Side-chain swaps in a minibinder against Holliday junction resolvase

The target is Holliday junction resolvase: MANAMKRKGDAYERVLRDYFRRHGFTDCERTKAGYERDAGDLHLSRTRNGPRVIVQAKDVRTPDWSGWLAGLRAQVDEAGAEVGFIVNKRSRPGKTPLHLAVMPLEQFTDLLIRAGYQDAGNRAGEWIE

The starting binder has 63 residues: MSELKITIEIKPFKDKNGKPYYYIEINFKDPENEGVTILVPEDFEDEEDVKRQAEMLKRIFGV

In silico complex, binder last:
Amino acid sequence: MANAMKRKGDAYERVLRDYFRRHGFTDCERTKAGYERDAGDLHLSRTRNGPRVIVQAKDVRTPDWSGWLAGLRAQVDEAGAEVGFIVNKRSRPGKTPLHLAVMPLEQFTDLLIRAGYQDAGNRAGEWIE
Amino acid sequence: MSELKITIEIKPFKDKNGKPYYYIEINFKDPENEGVTILVPEDFEDEEDVKRQAEMLKRIFGV
């Protein structure tokens, strides 16, 4: 018999895959078999050398952000990716759930720098495209 | 004028061993949607450094 927790996790992964596909990551796929170690749940910005971005999906009641991020580092290494982050589902009574984007501060800062946000106001005219 | 409201807060958190640390929470909210980003510093012993990073983020997001 299928494990109910496995089905719950699989369902969340499919929701997130569809979300990323709608928002410009049309090549987003759930991680395929064949990796020797855990390589995350979703692969984004995929190339012939592997994904540039991986995502680990967490649909659990109690967050363990620091522990999850430590594990994610190993997943990024296994996938050969450049960036990894967690999407953590936060259920709320009587409201739609939140989807928390969880990542190391250093990684987020590096992404902002690469996008041109260092020295605020310095970037010529281009707004989020 | 944008209806998007952005807040940036430093929040305390303890790891599973009880060691205290700080993280930055960014909340993005408009009438229809809410997004939350959790940023966990690699070295959270220096609360003042986390505060500096949060102030930089506030400048970037105009808050």

The site combines a target strand, Leu98 to Pro104, with helical surfaces bearing target Trp65, Ser66 and Leu69, and target Leu105, Glu106 and Phe108. The binder's third strand pairs with the target strand through backbone hydrogen bonds, while its second strand and helix add side-chain packing.

All structures and binding effects here are predictions, as none of these binders has been made or assayed. Each design is compared with the baseline, the best variant up to that point. Residues belong to the binder unless assigned to the target.

1. Phe44Leu + Asp49Tyr makes the modelled interaction stronger. Neither original residue has a steady contact with the target. Now Tyr49, on the helix, hydrogen-bonds to target Glu106, and Leu44, in a loop, grazes target Ser66. A long, neutral donor plausibly suits a glutamate better than another acid does, although the two swaps cannot be judged separately. Both are carried forward.

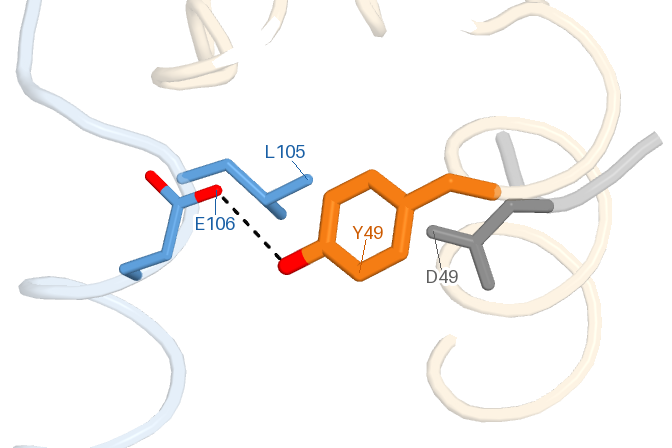
Asp49Tyr beside target Leu105 and Glu106, with the old side chain in gray, the new one in orange and target residues in blue. Throughout, dashed lines are the polar contacts of just the one model drawn; only those that persist from model to model count as bonds in the text.

2. With Phe13Ala + Gln53Ser, the modelled interaction gets much stronger. Position 13, on the first strand, has no steady target contact before or after, and Ser53 on the helix meets target Leu105 as glutamine does. The gains lie elsewhere: Tyr21 hydrogen-bonds to the backbone of target Ser66, Tyr23 hydrogen-bonds to target Trp65, and Leu44 settles against target Ser66. Smaller side chains may let the binder seat more closely. Both swaps join the baseline.

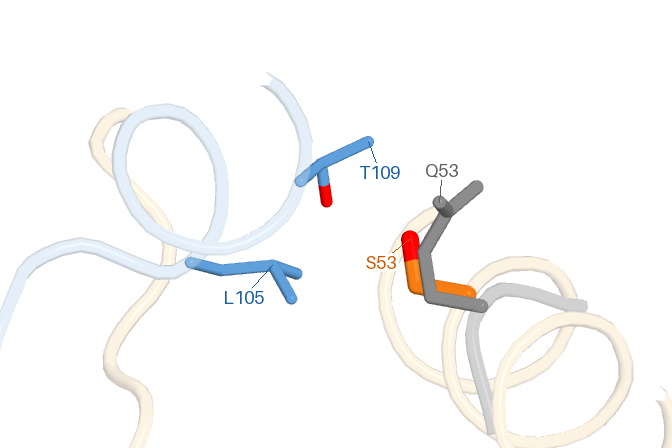
Gln53Ser with target Leu105 and Thr109.

3. Asn27Asp + Thr37Ile strengthens the modelled interaction. On the third strand, Thr37 only brushes target Ala101 and Phe108, whereas Ile37 packs against that phenylalanine, and neighbouring Ile38 gains contact with target Leu100. Position 27 has no steady target contact in either form, so the nonpolar match between isoleucine and the aromatic ring is the likelier cause. The baseline takes both swaps.

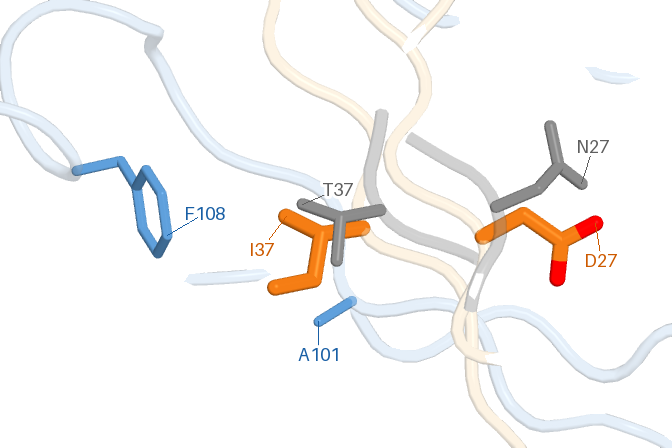
Asn27Asp + Thr37Ile with target Ala101 and Phe108.

4. Val40Ser + Leu44Ala leaves the modelled interaction much weaker. In the baseline, Val40 rests against target Trp65 and Leu69 while its backbone bonds to target Met103 and Leu105, and Leu44 lies against target Ser66. The variant cannot be placed reliably, so its contacts are unknown. Removing nonpolar surface around the end of the paired strand is a plausible cause. Neither swap is kept.

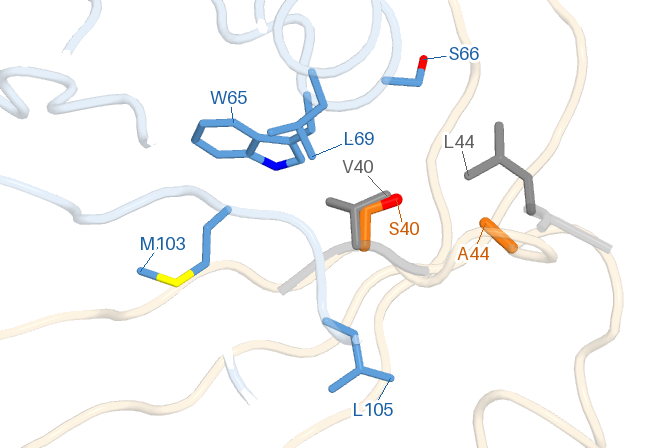
Val40Ser + Leu44Ala with target Trp65, Ser66, Leu69, Met103 and Leu105.

5. Under Ser53Lys + Met56Gln, the modelled interaction weakens. Lys53 still meets target Leu105, and position 56 trades a glancing contact with target Thr109 for one with target Asp119. Tyr49 gains a hydrogen bond to target Glu106, but Ile60 parts from target Tyr117. Long polar side chains may fit poorly on this largely nonpolar face of the binder's helix. The baseline stands.

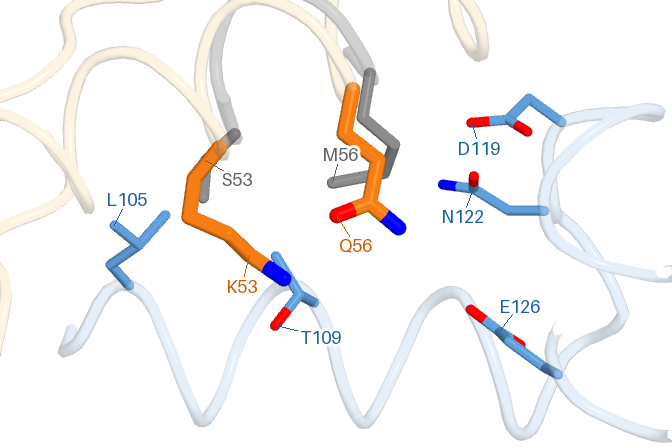
Ser53Lys + Met56Gln with target Leu105, Thr109 and Asp119.

6. Tyr21Met + Ser53Thr gives a much weaker modelled interaction, and no dependable bound arrangement emerges. Methionine lacks the hydroxyl that Tyr21, on the second strand, offers to the backbone of target Ser66. Threonine adds a branch where Ser53 meets target Leu105. Either change could be responsible, and both are dropped.

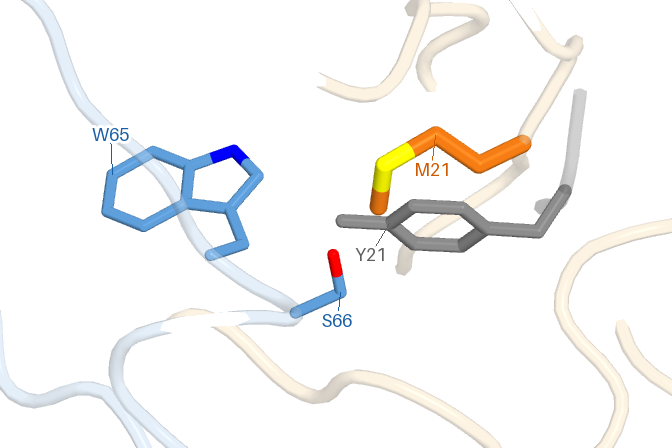
Tyr21Met with target Trp65 and Ser66.

7. After Pro41Arg + Glu42Tyr, the modelled interaction is much weaker. Arg41 forms a salt bridge with target Glu106, which proline only skims. Glu42, despite its like charge, packs against that glutamate and bonds to it through the backbone, whereas Tyr42 turns to target Ala70 and Arg73. The Tyr23 bond to target Trp65 disappears, as does packing by Leu44 and Tyr49. The shape of this loop may matter more than charge pairing, and the baseline loop is retained.

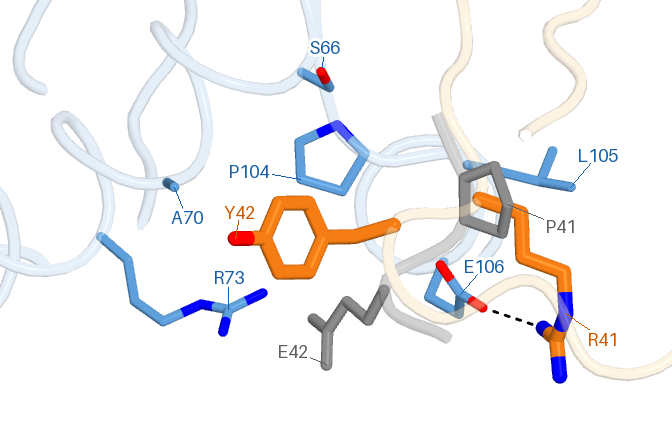
Pro41Arg + Glu42Tyr with target Ala70, Arg73, Leu105 and Glu106.

8. Gly35Thr + Ser53Lys weakens the modelled interaction. Thr35 loses the glycine's faint contacts with target Leu98 and His99, while Lys53 stays against target Leu105. Tyr49 gains a hydrogen bond to target Glu106 and Phe61 reaches target Phe108, so the contacts do not readily explain the decline. Lysine at 53 is shared with design 5, which makes it suspect without proving it responsible. Both swaps are set aside.

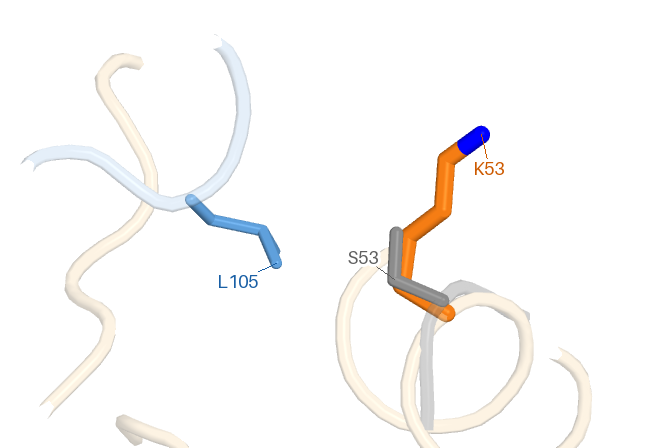
Ser53Lys with target Leu105.

9. With Ile38Val + Ile60Leu, the modelled interaction is essentially unchanged. The shorter Val38 gives up target Leu100 but retains target Trp65 and Val102, along with the backbone bonds to target Ala101 and Met103. Leu60 keeps the contact with target Tyr117 and adds target Leu112. These conservative swaps may each be harmless, or their effects may cancel. The baseline keeps its isoleucines.

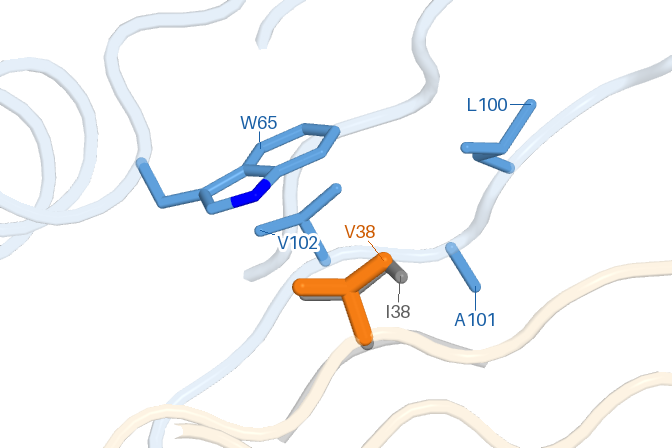
Ile38Val with target Trp65, Leu100, Ala101 and Val102.

10. Ile24Val + Val40Met greatly weakens the modelled interaction. Val24 scarcely reaches target Leu105, against which isoleucine packs. Met40 preserves the backbone pairing and the contact with target Leu69, but shifts from target Trp65 to Ser66, and both Tyr21 and Tyr23 lose their hydrogen bonds to the target. Together with design 4, this suggests that position 40 suits a compact, branched, nonpolar residue. Neither swap is adopted.

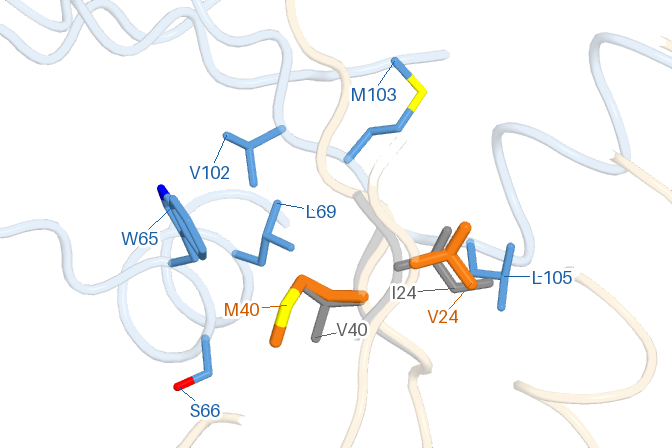
Ile24Val + Val40Met with target Trp65, Ser66, Leu69 and Leu105.

11. For Tyr49Phe + Leu57Gly, the modelled interaction becomes much weaker. Without the hydroxyl, Phe49 keeps target Leu105 but loses target Glu106. Gly57 has no side chain to replace the leucine's packing against target Phe108, and glycine also tends to destabilize helices. Both losses could contribute, and the baseline is unaltered.

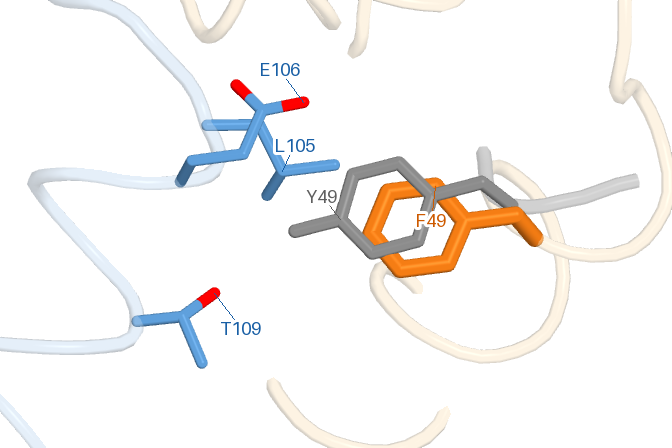
Tyr49Phe with target Leu105, Glu106 and Thr109.

12. Asp15Ile + Glu25Val makes the modelled interaction far weaker. The original acids make only marginal contacts, Asp15 with target Ser66 and Glu25 with target Arg90, and their replacements make no steady ones. Tyr21 and Tyr23 lose their hydrogen bonds and Ile38 leaves target Leu100, although Pro41 gains packing against target Leu105 and Tyr49 a bond to target Glu106. The effect seems indirect, perhaps a shift in how the binder's sheet sits. Both acids stay.

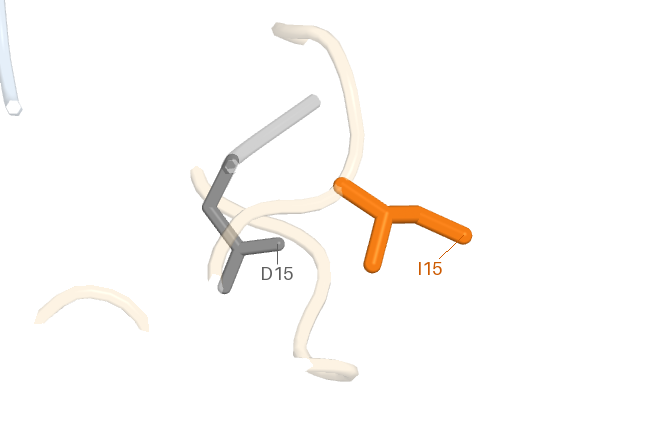
Asp15Ile, with the old binder laid onto the new pose and no target residue near enough to be drawn.

13. Leu39Val + Asp43Glu yields a weaker modelled interaction. From the third strand, Leu39 spans target Met103, Leu105 and Phe108, but valine no longer reaches the methionine. Glu43 loses the aspartate's light touch on target Glu106, and Glu34 comes away from target Leu98, while Tyr49 gains a hydrogen bond to target Glu106. Poorer filling of the nonpolar patch is a reasonable explanation. The swaps are not retained.

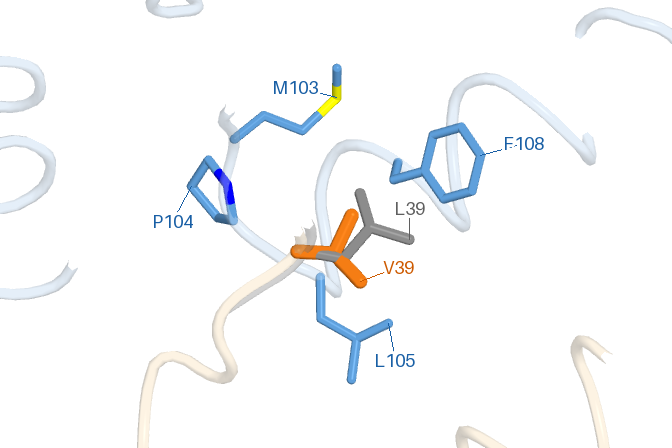
Leu39Val with target Met103, Pro104, Leu105 and Phe108.

14. With Ile38Trp + Tyr49Leu, the modelled interaction weakens sharply, and the binder's position becomes too uncertain to assign contacts. Tryptophan may be too bulky for the space Ile38 occupies among target Trp65, Leu100 and Val102. Leucine at 49, meanwhile, offers no polar group where tyrosine meets target Glu106. The baseline holds.

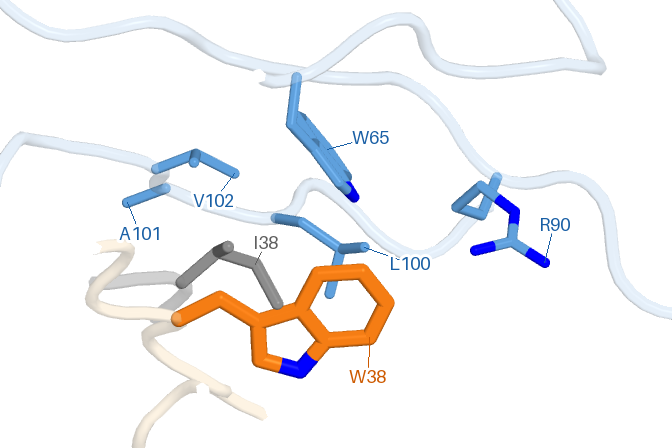
Ile38Trp with target Trp65, Arg90, Leu100 and Val102.

15. Ser53Trp + Met56Gln makes the modelled interaction weaker. Trp53 keeps target Leu105 and adds target Thr109 and Trp127. Gln56 also lies against target Trp127, in place of the methionine's slight contact with target Thr109. The added contacts do not account for the result, though it is consistent with a preference for a small residue at 53. Neither swap goes forward.

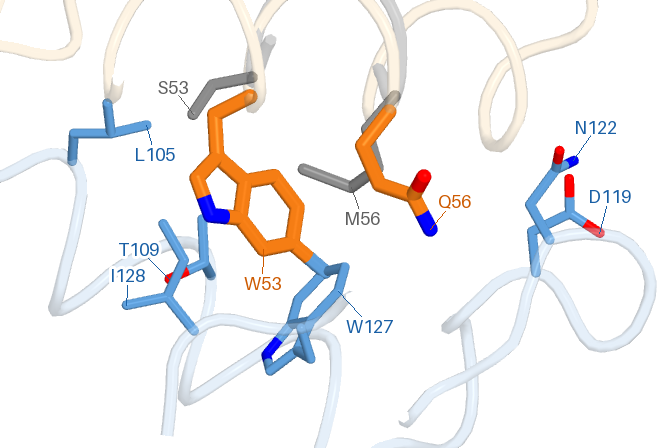
Ser53Trp + Met56Gln with target Leu105, Thr109 and Trp127.

16. Following Ala13Leu + Val36Tyr, the modelled interaction gets much weaker. Leu13 reaches target Trp65, which alanine does not. Tyr36 adds target Leu98 while preserving the contact with target Leu100 and the backbone bond to target Ala101. However, Tyr23 loses its bond to target Trp65 and Ile38 its packing against target Leu100. The added bulk may displace established contacts, so that more surface brings a poorer fit. Both swaps are discarded.

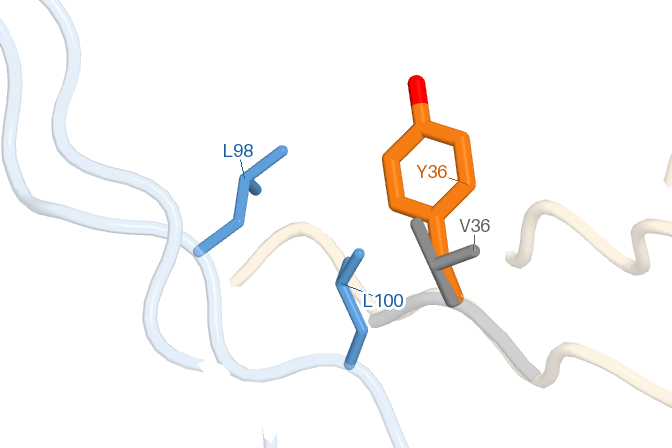
Val36Tyr with target Leu98 and Leu100.

17. Tyr21Ile + Ile38Met produces a far weaker modelled interaction. Ile21 cannot supply the tyrosine's hydrogen bond and merely grazes target Ser66. Met38 keeps the strand pairing and target Trp65 and Val102, but loses target Leu100. Also gone are the Tyr23 bond to target Trp65 and packing by Glu34 and Glu42. Since design 9 tolerates the loss of target Leu100, suspicion leans toward position 21, though methionine's flexibility could also matter. The baseline remains.

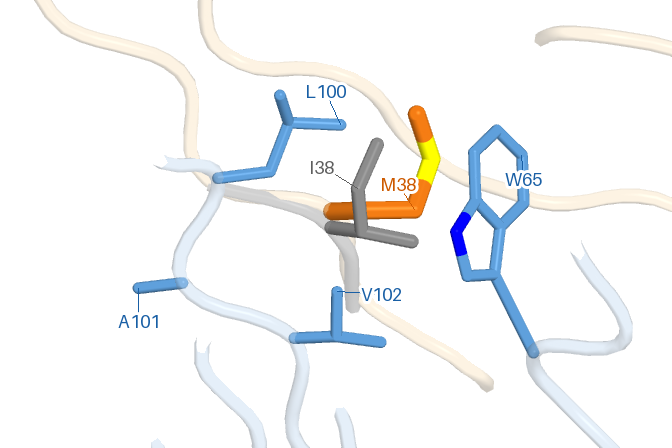
Ile38Met with target Trp65, Leu100, Ala101 and Val102.

The best variant overall is design 3, which carries Phe13Ala + Asn27Asp + Thr37Ile + Phe44Leu + Asp49Tyr + Gln53Ser. Its modelled interaction is much stronger than that of the starting binder, and its interface is predicted with confidence.

Its sequence is: MSELKITIEIKPAKDKNGKPYYYIEIDFKDPENEGVIILVPEDLEDEEYVKRSAEMLKRIFGV

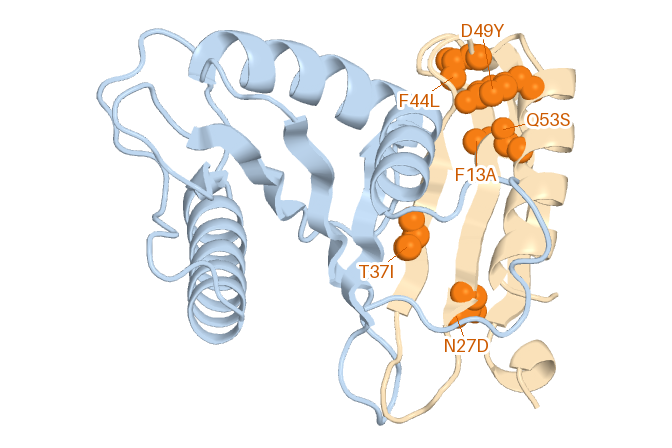
The whole final complex, with the target in pale blue, the binder in pale orange and the side chains that differ from the start as orange spheres.

Because the swaps come in pairs, preferences at single positions remain inferences. The predictions favor a binder strand that pairs with the backbone of target Ala101, Met103 and Leu105 and carries branched, nonpolar side chains. These are valine at 36, isoleucine at 37, isoleucine or perhaps valine at 38, leucine at 39 and valine at 40. Ile24 and Leu57 extend this packing over target Leu105 and Phe108, and isoleucine or leucine at 60 covers target Tyr117.

Around that core, the predictions favor tyrosines that can both pack and hydrogen-bond: Tyr21 at target Ser66, Tyr23 at target Trp65, and Tyr49 against target Leu105 and Glu106, though the last only packs in the best design. They also favor small residues at 13 and 53, and loops that retain Pro41, Glu42 and Leu44, with Glu34 forming a salt bridge to target Arg92.

The changes to avoid, on these predictions, are extra bulk at 13, 36, 38 or 53, a polar or long side chain at 40, trimming of the nonpolar residues at 24, 39 and 57, and nonpolar replacements for the peripheral acids at 15 and 25. A new contact, even a salt bridge, does not improve the modelled interaction in any design here that gives up the tyrosine hydrogen bond to target Trp65.